# Nanobody mutants against an Enterobacteriaceae cytochrome

Target, a cytochrome from Enterobacteriaceae: MTNETKPLTDFDQMMKDLSAENKPVEFGKYTFYVRPMTVAEYNIHTENDDKLSRDEETIFRCTMNKDGSQMFTNIEQVKLLNVQLRRVLIGNIAHLTLYIDPAVFEKK

Starting nanobody, numbered sequentially along the chain: QVQLVESGGGLVQAGGSLRLSCVVSGSISSFNIMGWYRQAPGKQRELVAAINSDGYTVYVDSVKGRFTISKDNAKKTVYLQMNSLKPEDTADYFCNLKQFGKEVRNVWGQGTQVTVSS

Predicted structure:
Amino acid sequence: MTNETKPLTDFDQMMKDLSAENKPVEFGKYTFYVRPMTVAEYNIHTENDDKLSRDEETIFRCTMNKDGSQMFTNIEQVKLLNVQLRRVLIGNIAHLTLYIDPAVFEKK
Amino acid sequence: QVQLVESGGGLVQAGGSLRLSCVVSGSISSFNIMGWYRQAPGKQRELVAAINSDGYTVYVDSVKGRFTISKDNAKKTVYLQMNSLKPEDTADYFCNLKQFGKEVRNVWGQGTQVTVSS
């Protein structure tokens, strides 16, 4: 356990550990990176009843380059991905958003 | 290294047509997206149209029905046929190649100016 006299640094480090590092997602010989939705993005996602636009918007927001910048510059580009890739991306984004690996807490 | 060279821009009256070309030098990955973007003075660069390695295309609403993106794989060239041009289409047009692999690589051309007079 870190020193309790470092309140902001310890909390900032915990939030960083709980914030997804961009997760590599393998699709054949290709590597993509995803991050979890923020709380605000999750609310937008769950309130959108149109599954196609909902998933496209989430893939657009949460698919990253390795350096952390956003991979797509326009949501229309997401429509150029095949169905299997879109399912893999949205599945991994959802998993990261909804599950926290207990081992993350043990790294400290 | 991969380079993109655009051509075909120019001055045209409203209602006219232009065909832009973008020639790729270098290796292109088997999974890629090529596209045309445009940037008017003082505005952000925006997508116009894109085409993937399988030939599927997308367009932004403002150009649907007027612009057509296509490609010639043998010549490593992507085209933008622009019909029924409007003054609001005036911009620098840029070609982009997004190549997928272990890392995604984005390559941009230098741009070609399209000016549509009324």

All structures and changes in binding described here were predicted by computation, and none was measured.

## F31W and N52Y

The nanobody's Phe31, in CDR1, lay against target Tyr30 and Leu85. Its Asn52, in CDR2, rested on target Leu80 and hydrogen-bonded to that residue's backbone. Changing them together to tryptophan and tyrosine was predicted to be strongly deleterious. The mutant could not be placed reliably on the target. Either larger side chain may have crowded the interface, but their effects could not be separated.

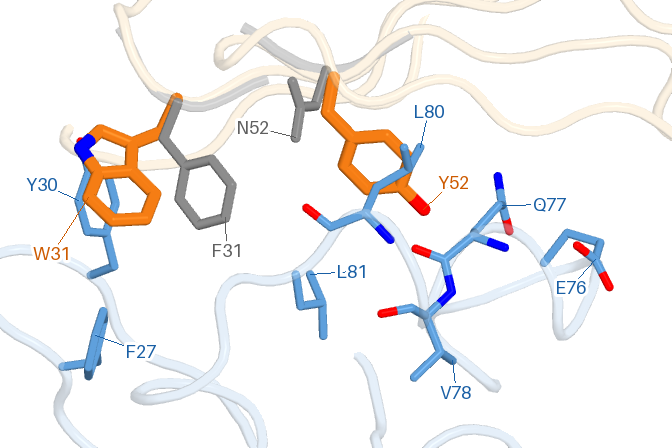
F31W and N52Y overlaid on the earlier pose near target Tyr30, Leu80 and Leu81, with old side chains gray, new ones orange and target residues blue. The close-ups each come from a single predicted structure, whose polar contacts are dashed; the text goes by what most predictions agree on, which may be fewer bonds.

## N52V

Asn52 alone, with its hydrogen bond and packing at target Leu80, was changed to valine. This mutant came out far behind the starting design in the prediction, with no dependable binding geometry. Valine is close to asparagine in size but has no polar group, so the loss of the hydrogen bond was a likely cause.

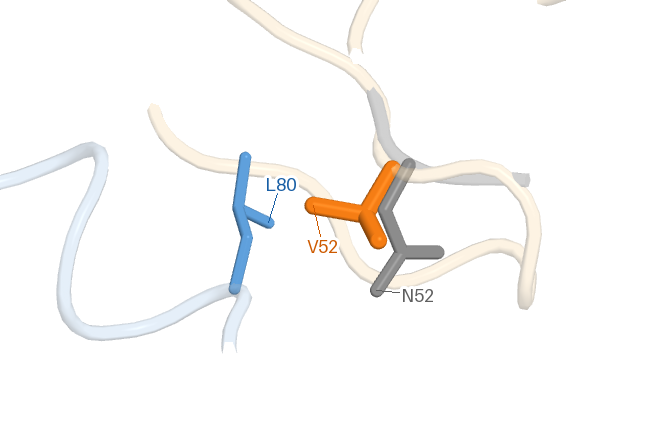
N52V overlaid on the earlier pose, beside target Leu80.

## E103Y

Glu103 in CDR3, which formed a salt bridge with target Lys66, became tyrosine. The change was expected to hurt, and the modelled complex was too uncertain to assign new contacts. Either removing the charge or having to accommodate a bulky ring could have been responsible.

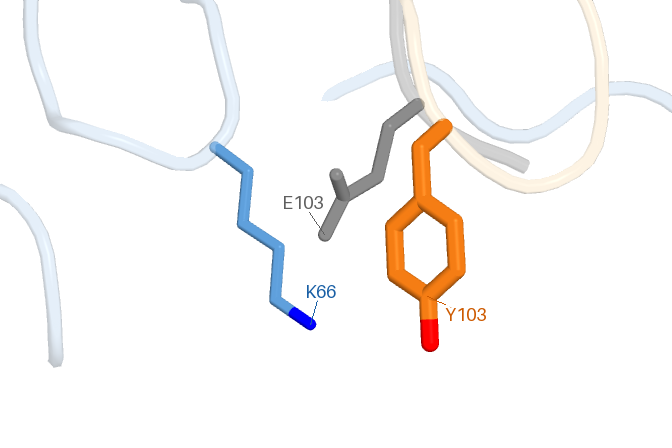
E103Y and target Lys66.

## K102D

Lys102 in CDR3 only grazed target Lys29 and Thr31. Reversing its charge with aspartate was predicted to be highly deleterious, and no convincing complex emerged. Such light contacts did not explain so large an effect. Electrostatics might, since the target's acidic Glu26 lay in the vicinity and would favor a positive neighbor over a negative one.

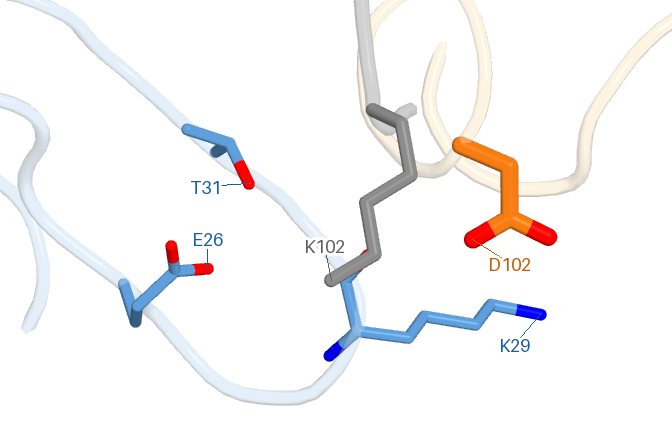
K102D overlaid on the earlier pose, with target Glu26, Lys29 and Thr31.

## F100D

Aspartate replaced Phe100, a CDR3 residue nestled among target Tyr30, Phe32 and Met71. The prediction put this mutant far behind the starting design and gave it no trustworthy position on the target. A short, charged side chain would probably leave this hydrophobic patch unfilled, and burying a carboxylate there would carry a high cost in lost hydration.

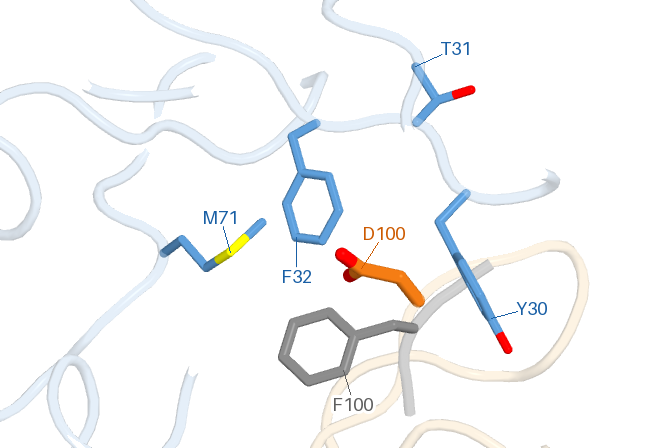
F100D overlaid on the earlier pose, among target Tyr30, Phe32 and Met71.

## F31A

Phe31 was cut back to alanine, removing the ring that met target Tyr30 and Leu85. This was expected to hurt badly. How the mutant would sit remained unresolved, but a methyl group presumably could not span the nonpolar surface that the ring had covered.

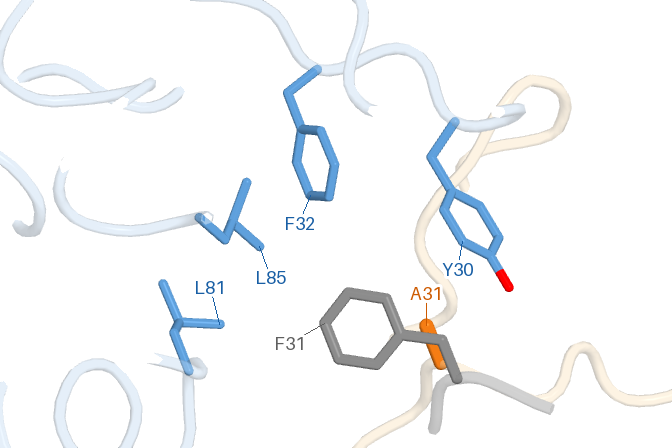
F31A with target Tyr30, Phe32, Leu81 and Leu85.

## K102M

Lys102, in marginal contact with target Lys29 and Thr31, was changed to methionine. The mutant fell far behind in the prediction and lacked a well-defined binding mode. Methionine keeps much of lysine's length and flexibility without its charge. Taken with K102D, this suggested that the positive charge mattered.

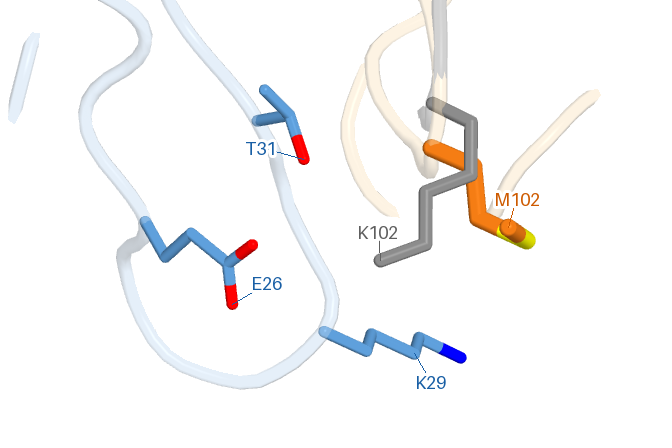
K102M with target Glu26, Lys29 and Thr31.

## N52F

Phenylalanine took the place of Asn52, the hydrogen-bond partner of the target's Leu80 backbone. The predicted effect was strongly deleterious, and no new contacts could be read with confidence. As with valine, hydrophobic surface next to a leucine apparently could not substitute for a polar bond to its main chain.

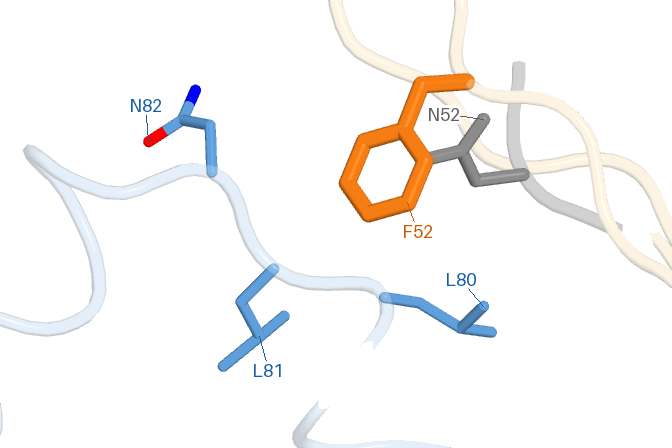
N52F with target Leu80, Leu81 and Asn82.

## V104T

Val104 in CDR3, which leaned on target Met71, became threonine. This change was predicted to be beneficial, and the mutant replaced the starting nanobody as the best design so far. Thr104 still lay against Met71, so the contacts did not account for the gain. Threonine has valine's branched shape with a hydroxyl in place of one methyl, which may have suited a partly exposed position.

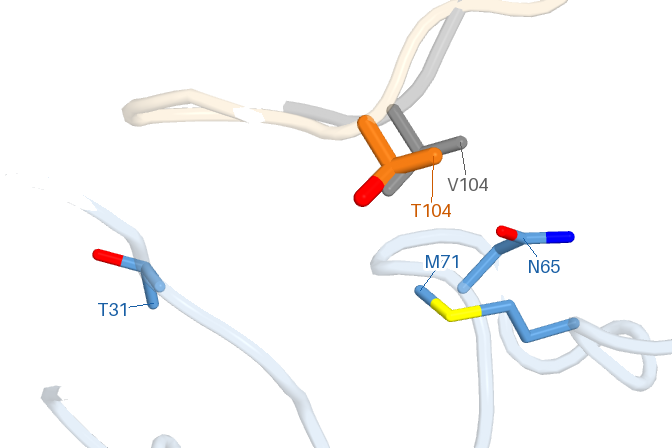
V104T with target Thr31, Asn65 and Met71.

## K102R

With V104T in place, arginine replaced Lys102, which brushed target Lys29 and Thr31. The mutant came out behind in the prediction, and lysine stayed. Arg102 made the same faint contacts and another with target Tyr33. The penalty was milder than for aspartate or methionine, consistent with a role for positive charge, although the contacts did not show why lysine was preferred.

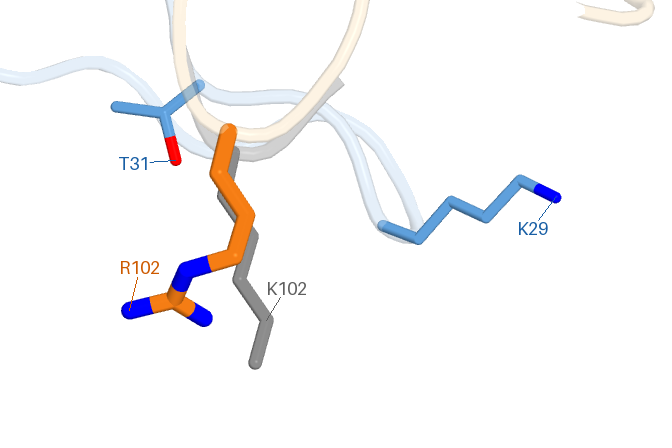
K102R with target Lys29 and Thr31.

## F31Y and Y56F

This mutant added a hydroxyl to Phe31, which sat against target Tyr30 and Leu85, and removed one from Tyr56 in CDR2, which just reached target Leu80. The pair was expected to help, and both changes joined V104T in the best design so far.

Tyr31 preserved the ring's packing and added a hydrogen bond to the backbone of target Asn82, while Phe56 remained at the fringe of Leu80. The new bond or the less polar ring at position 56 could have contributed, but this comparison could not credit either alone.

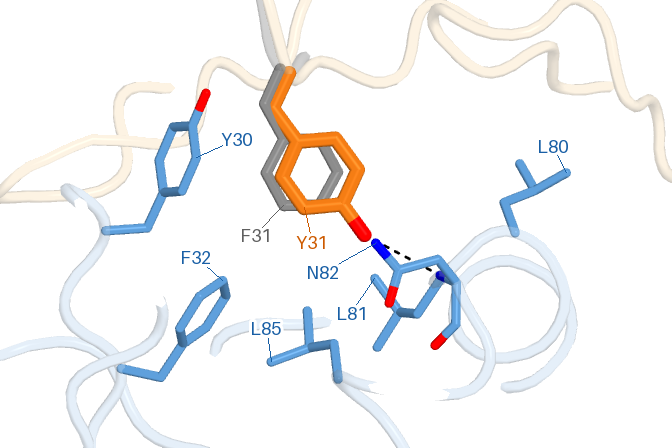
F31Y with target residues including Tyr30, Asn82 and Leu85.

## N52H and F100Y

Histidine replaced Asn52, which was packed against and hydrogen-bonded to target Leu80. Tyrosine replaced Phe100, which in this design touched target Tyr30, Phe32 and Leu81. Together the changes were predicted to be severely deleterious, and neither was kept.

No reliable arrangement of the complex was found. Histidine may have missed asparagine's hydrogen-bond geometry, or the tyrosine hydroxyl may have fitted poorly in a hydrophobic site. Neither change was tested separately.

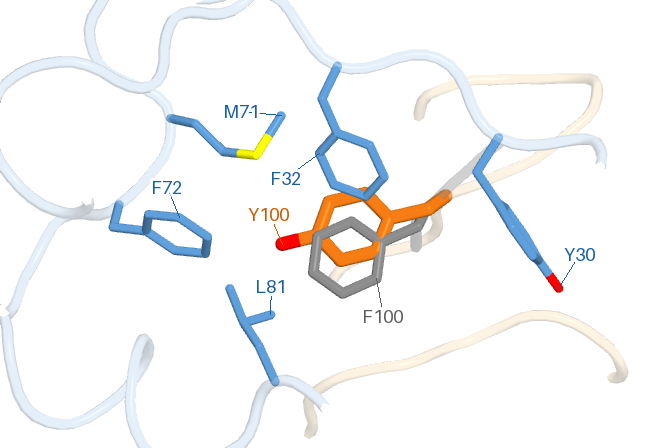
F100Y overlaid on the earlier pose, with target Tyr30, Phe32, Met71, Phe72 and Leu81.

## N96Q

Asn96 in CDR3 had no consistent contact with the target. Lengthened by one methylene to glutamine, it gave a mutant that came out ahead in the prediction and became the best design so far.

Gln96 made glancing contact with Gln77 on a target helix, so the extra reach may have brought its amide within range of polar partners. Meanwhile the salt bridge from nanobody Glu103 to target Lys66 disappeared. That bridge therefore seemed dispensable, at least in this design.

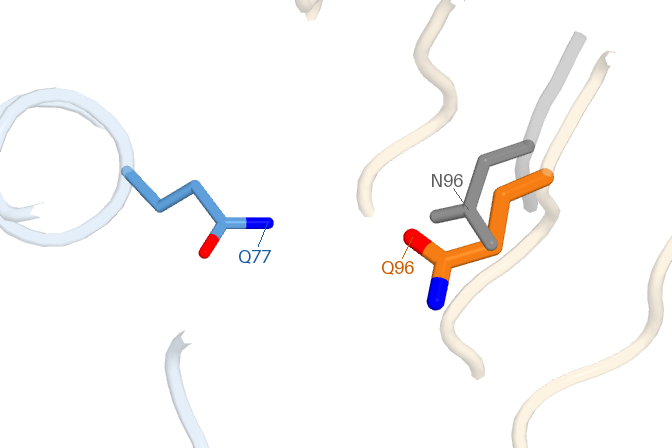
N96Q and target Gln77.

## K98L

Lys98 in CDR3, which donated a hydrogen bond to the backbone of target Met71, was changed to leucine. The change was predicted to be beneficial and was carried forward.

Leu98 gave up the hydrogen bond and settled against target Phe72. Elsewhere, nanobody Ile33 gained packing with target Gln77, nanobody Leu47 met target Glu76, and nanobody Gln96 formed a hydrogen bond to target Thr73. A compact hydrophobic residue probably suited the Phe72 ring better than a charged one, and may have let the neighboring surfaces fit more closely.

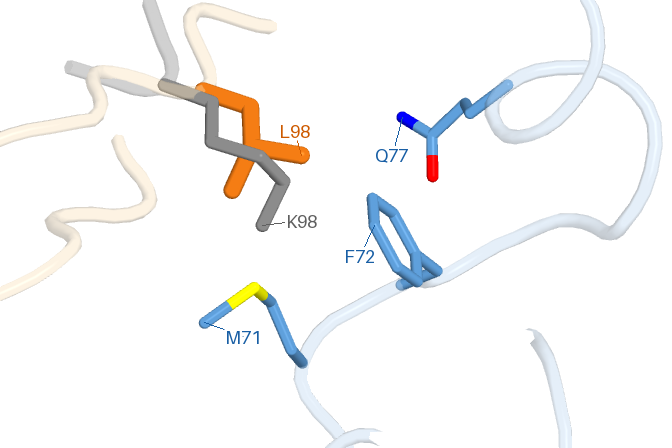
K98L with target Met71, Phe72 and Gln77.

## Y31F

Tyr31, which contacted target Tyr30 and Leu85 and bonded to the Asn82 backbone, was returned to phenylalanine. The reversion was predicted to be about neutral, so the best design so far kept tyrosine.

Phe31 retained the packing without the hydrogen bond, and nanobody Phe100 lost its contact with target Leu81. The ring thus appeared to matter much more than the hydroxyl. This raised the possibility that Y56F had supplied the earlier paired gain, although two other changes had entered the design since then.

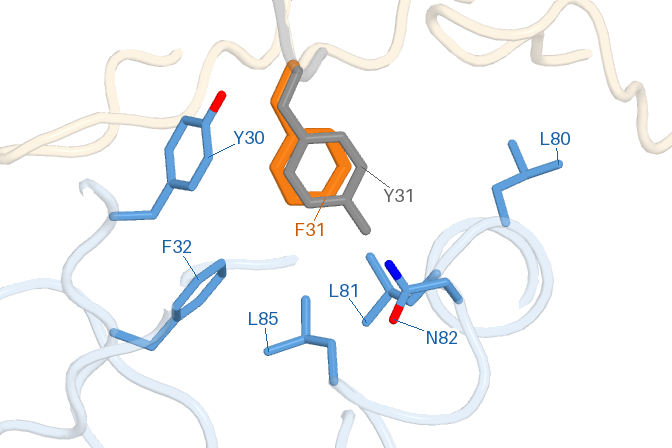
Y31F with target residues including Tyr30, Leu81, Asn82 and Leu85.

## A50Y

Ala50 in CDR2, which scarcely reached target Leu80, was enlarged to tyrosine. The mutant came out behind the best design so far in the prediction and was not kept.

Tyr50 pressed against target Asn74, Glu76, Gln77 and Leu80 and hydrogen-bonded to Gln77. However, the nanobody's framework Tyr37 lost its hydrogen bonds to target Thr73 and Gln77, and its Leu47 lost contact with target Asn74. The new ring seemed to compete for a surface that the framework already served, displacing interactions worth more than those it added.

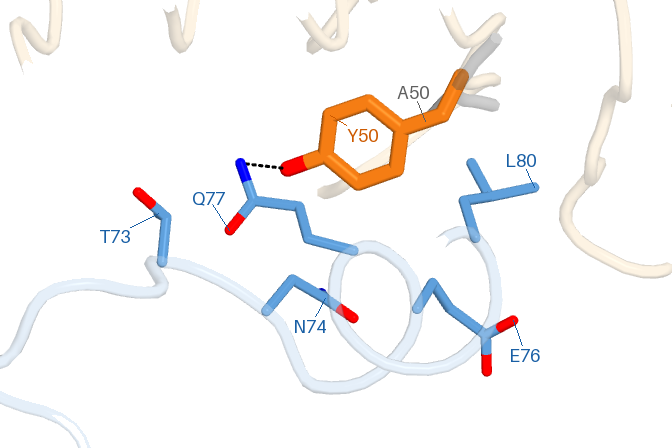
A50Y with target Thr73, Asn74, Glu76, Gln77 and Leu80.

## F31Y, Y56F, N96Q, K98L and V104T together

The best design overall carried these five changes. It came out far ahead of the starting nanobody in the prediction, and its interface was modelled with confidence.

Final sequence: QVQLVESGGGLVQAGGSLRLSCVVSGSISSYNIMGWYRQAPGKQRELVAAINSDGFTVYVDSVKGRFTISKDNAKKTVYLQMNSLKPEDTADYFCQLLQFGKETRNVWGQGTQVTVSS

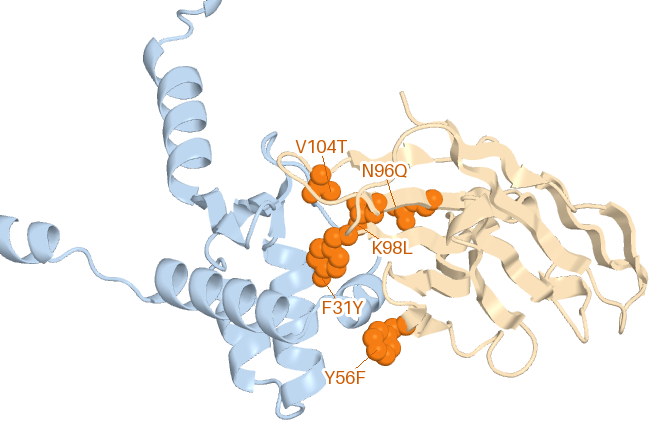
The whole final complex, with the target pale blue, the nanobody pale orange and the side chains that differ from the start as orange spheres.

## What the predictions favored

On the target's hydrophobic surface, the predictions favored aromatic rings at nanobody positions 31 and 100. In the final design Phe100 lay among target Tyr30, Phe32, Met71, Phe72 and Leu81, while tyrosine or phenylalanine at 31 served about equally against Tyr30 and Leu85. Leucine was preferred to lysine at 98, beside target Phe72, and threonine to valine at 104, beside Met71.

Along the target's stretch from Thr73 to Leu80, they favored neutral hydrogen-bonding groups of suitable reach. The nanobody's Asn52 bonded to the Leu80 backbone, and its Tyr37 and Gln96 both bonded to Thr73 and Gln77, with its Ile33, Leu47 and Val58 supplying nonpolar packing. On a target strand, Tyr30 was hydrogen-bonded to nanobody Ser30, and Thr31 paired backbone to backbone with nanobody Gly101, though neither nanobody position was varied. Lysine was preferred at 102 despite making little contact, possibly for its charge.

The predictions argued against removing the ring at 31 or 100, putting a hydrophobic residue at 52, replacing Lys102, and placing tyrosine at 103. They also disfavored tyrosine in place of the small residue at 50, where added contacts came at the expense of the framework's existing hydrogen bonds.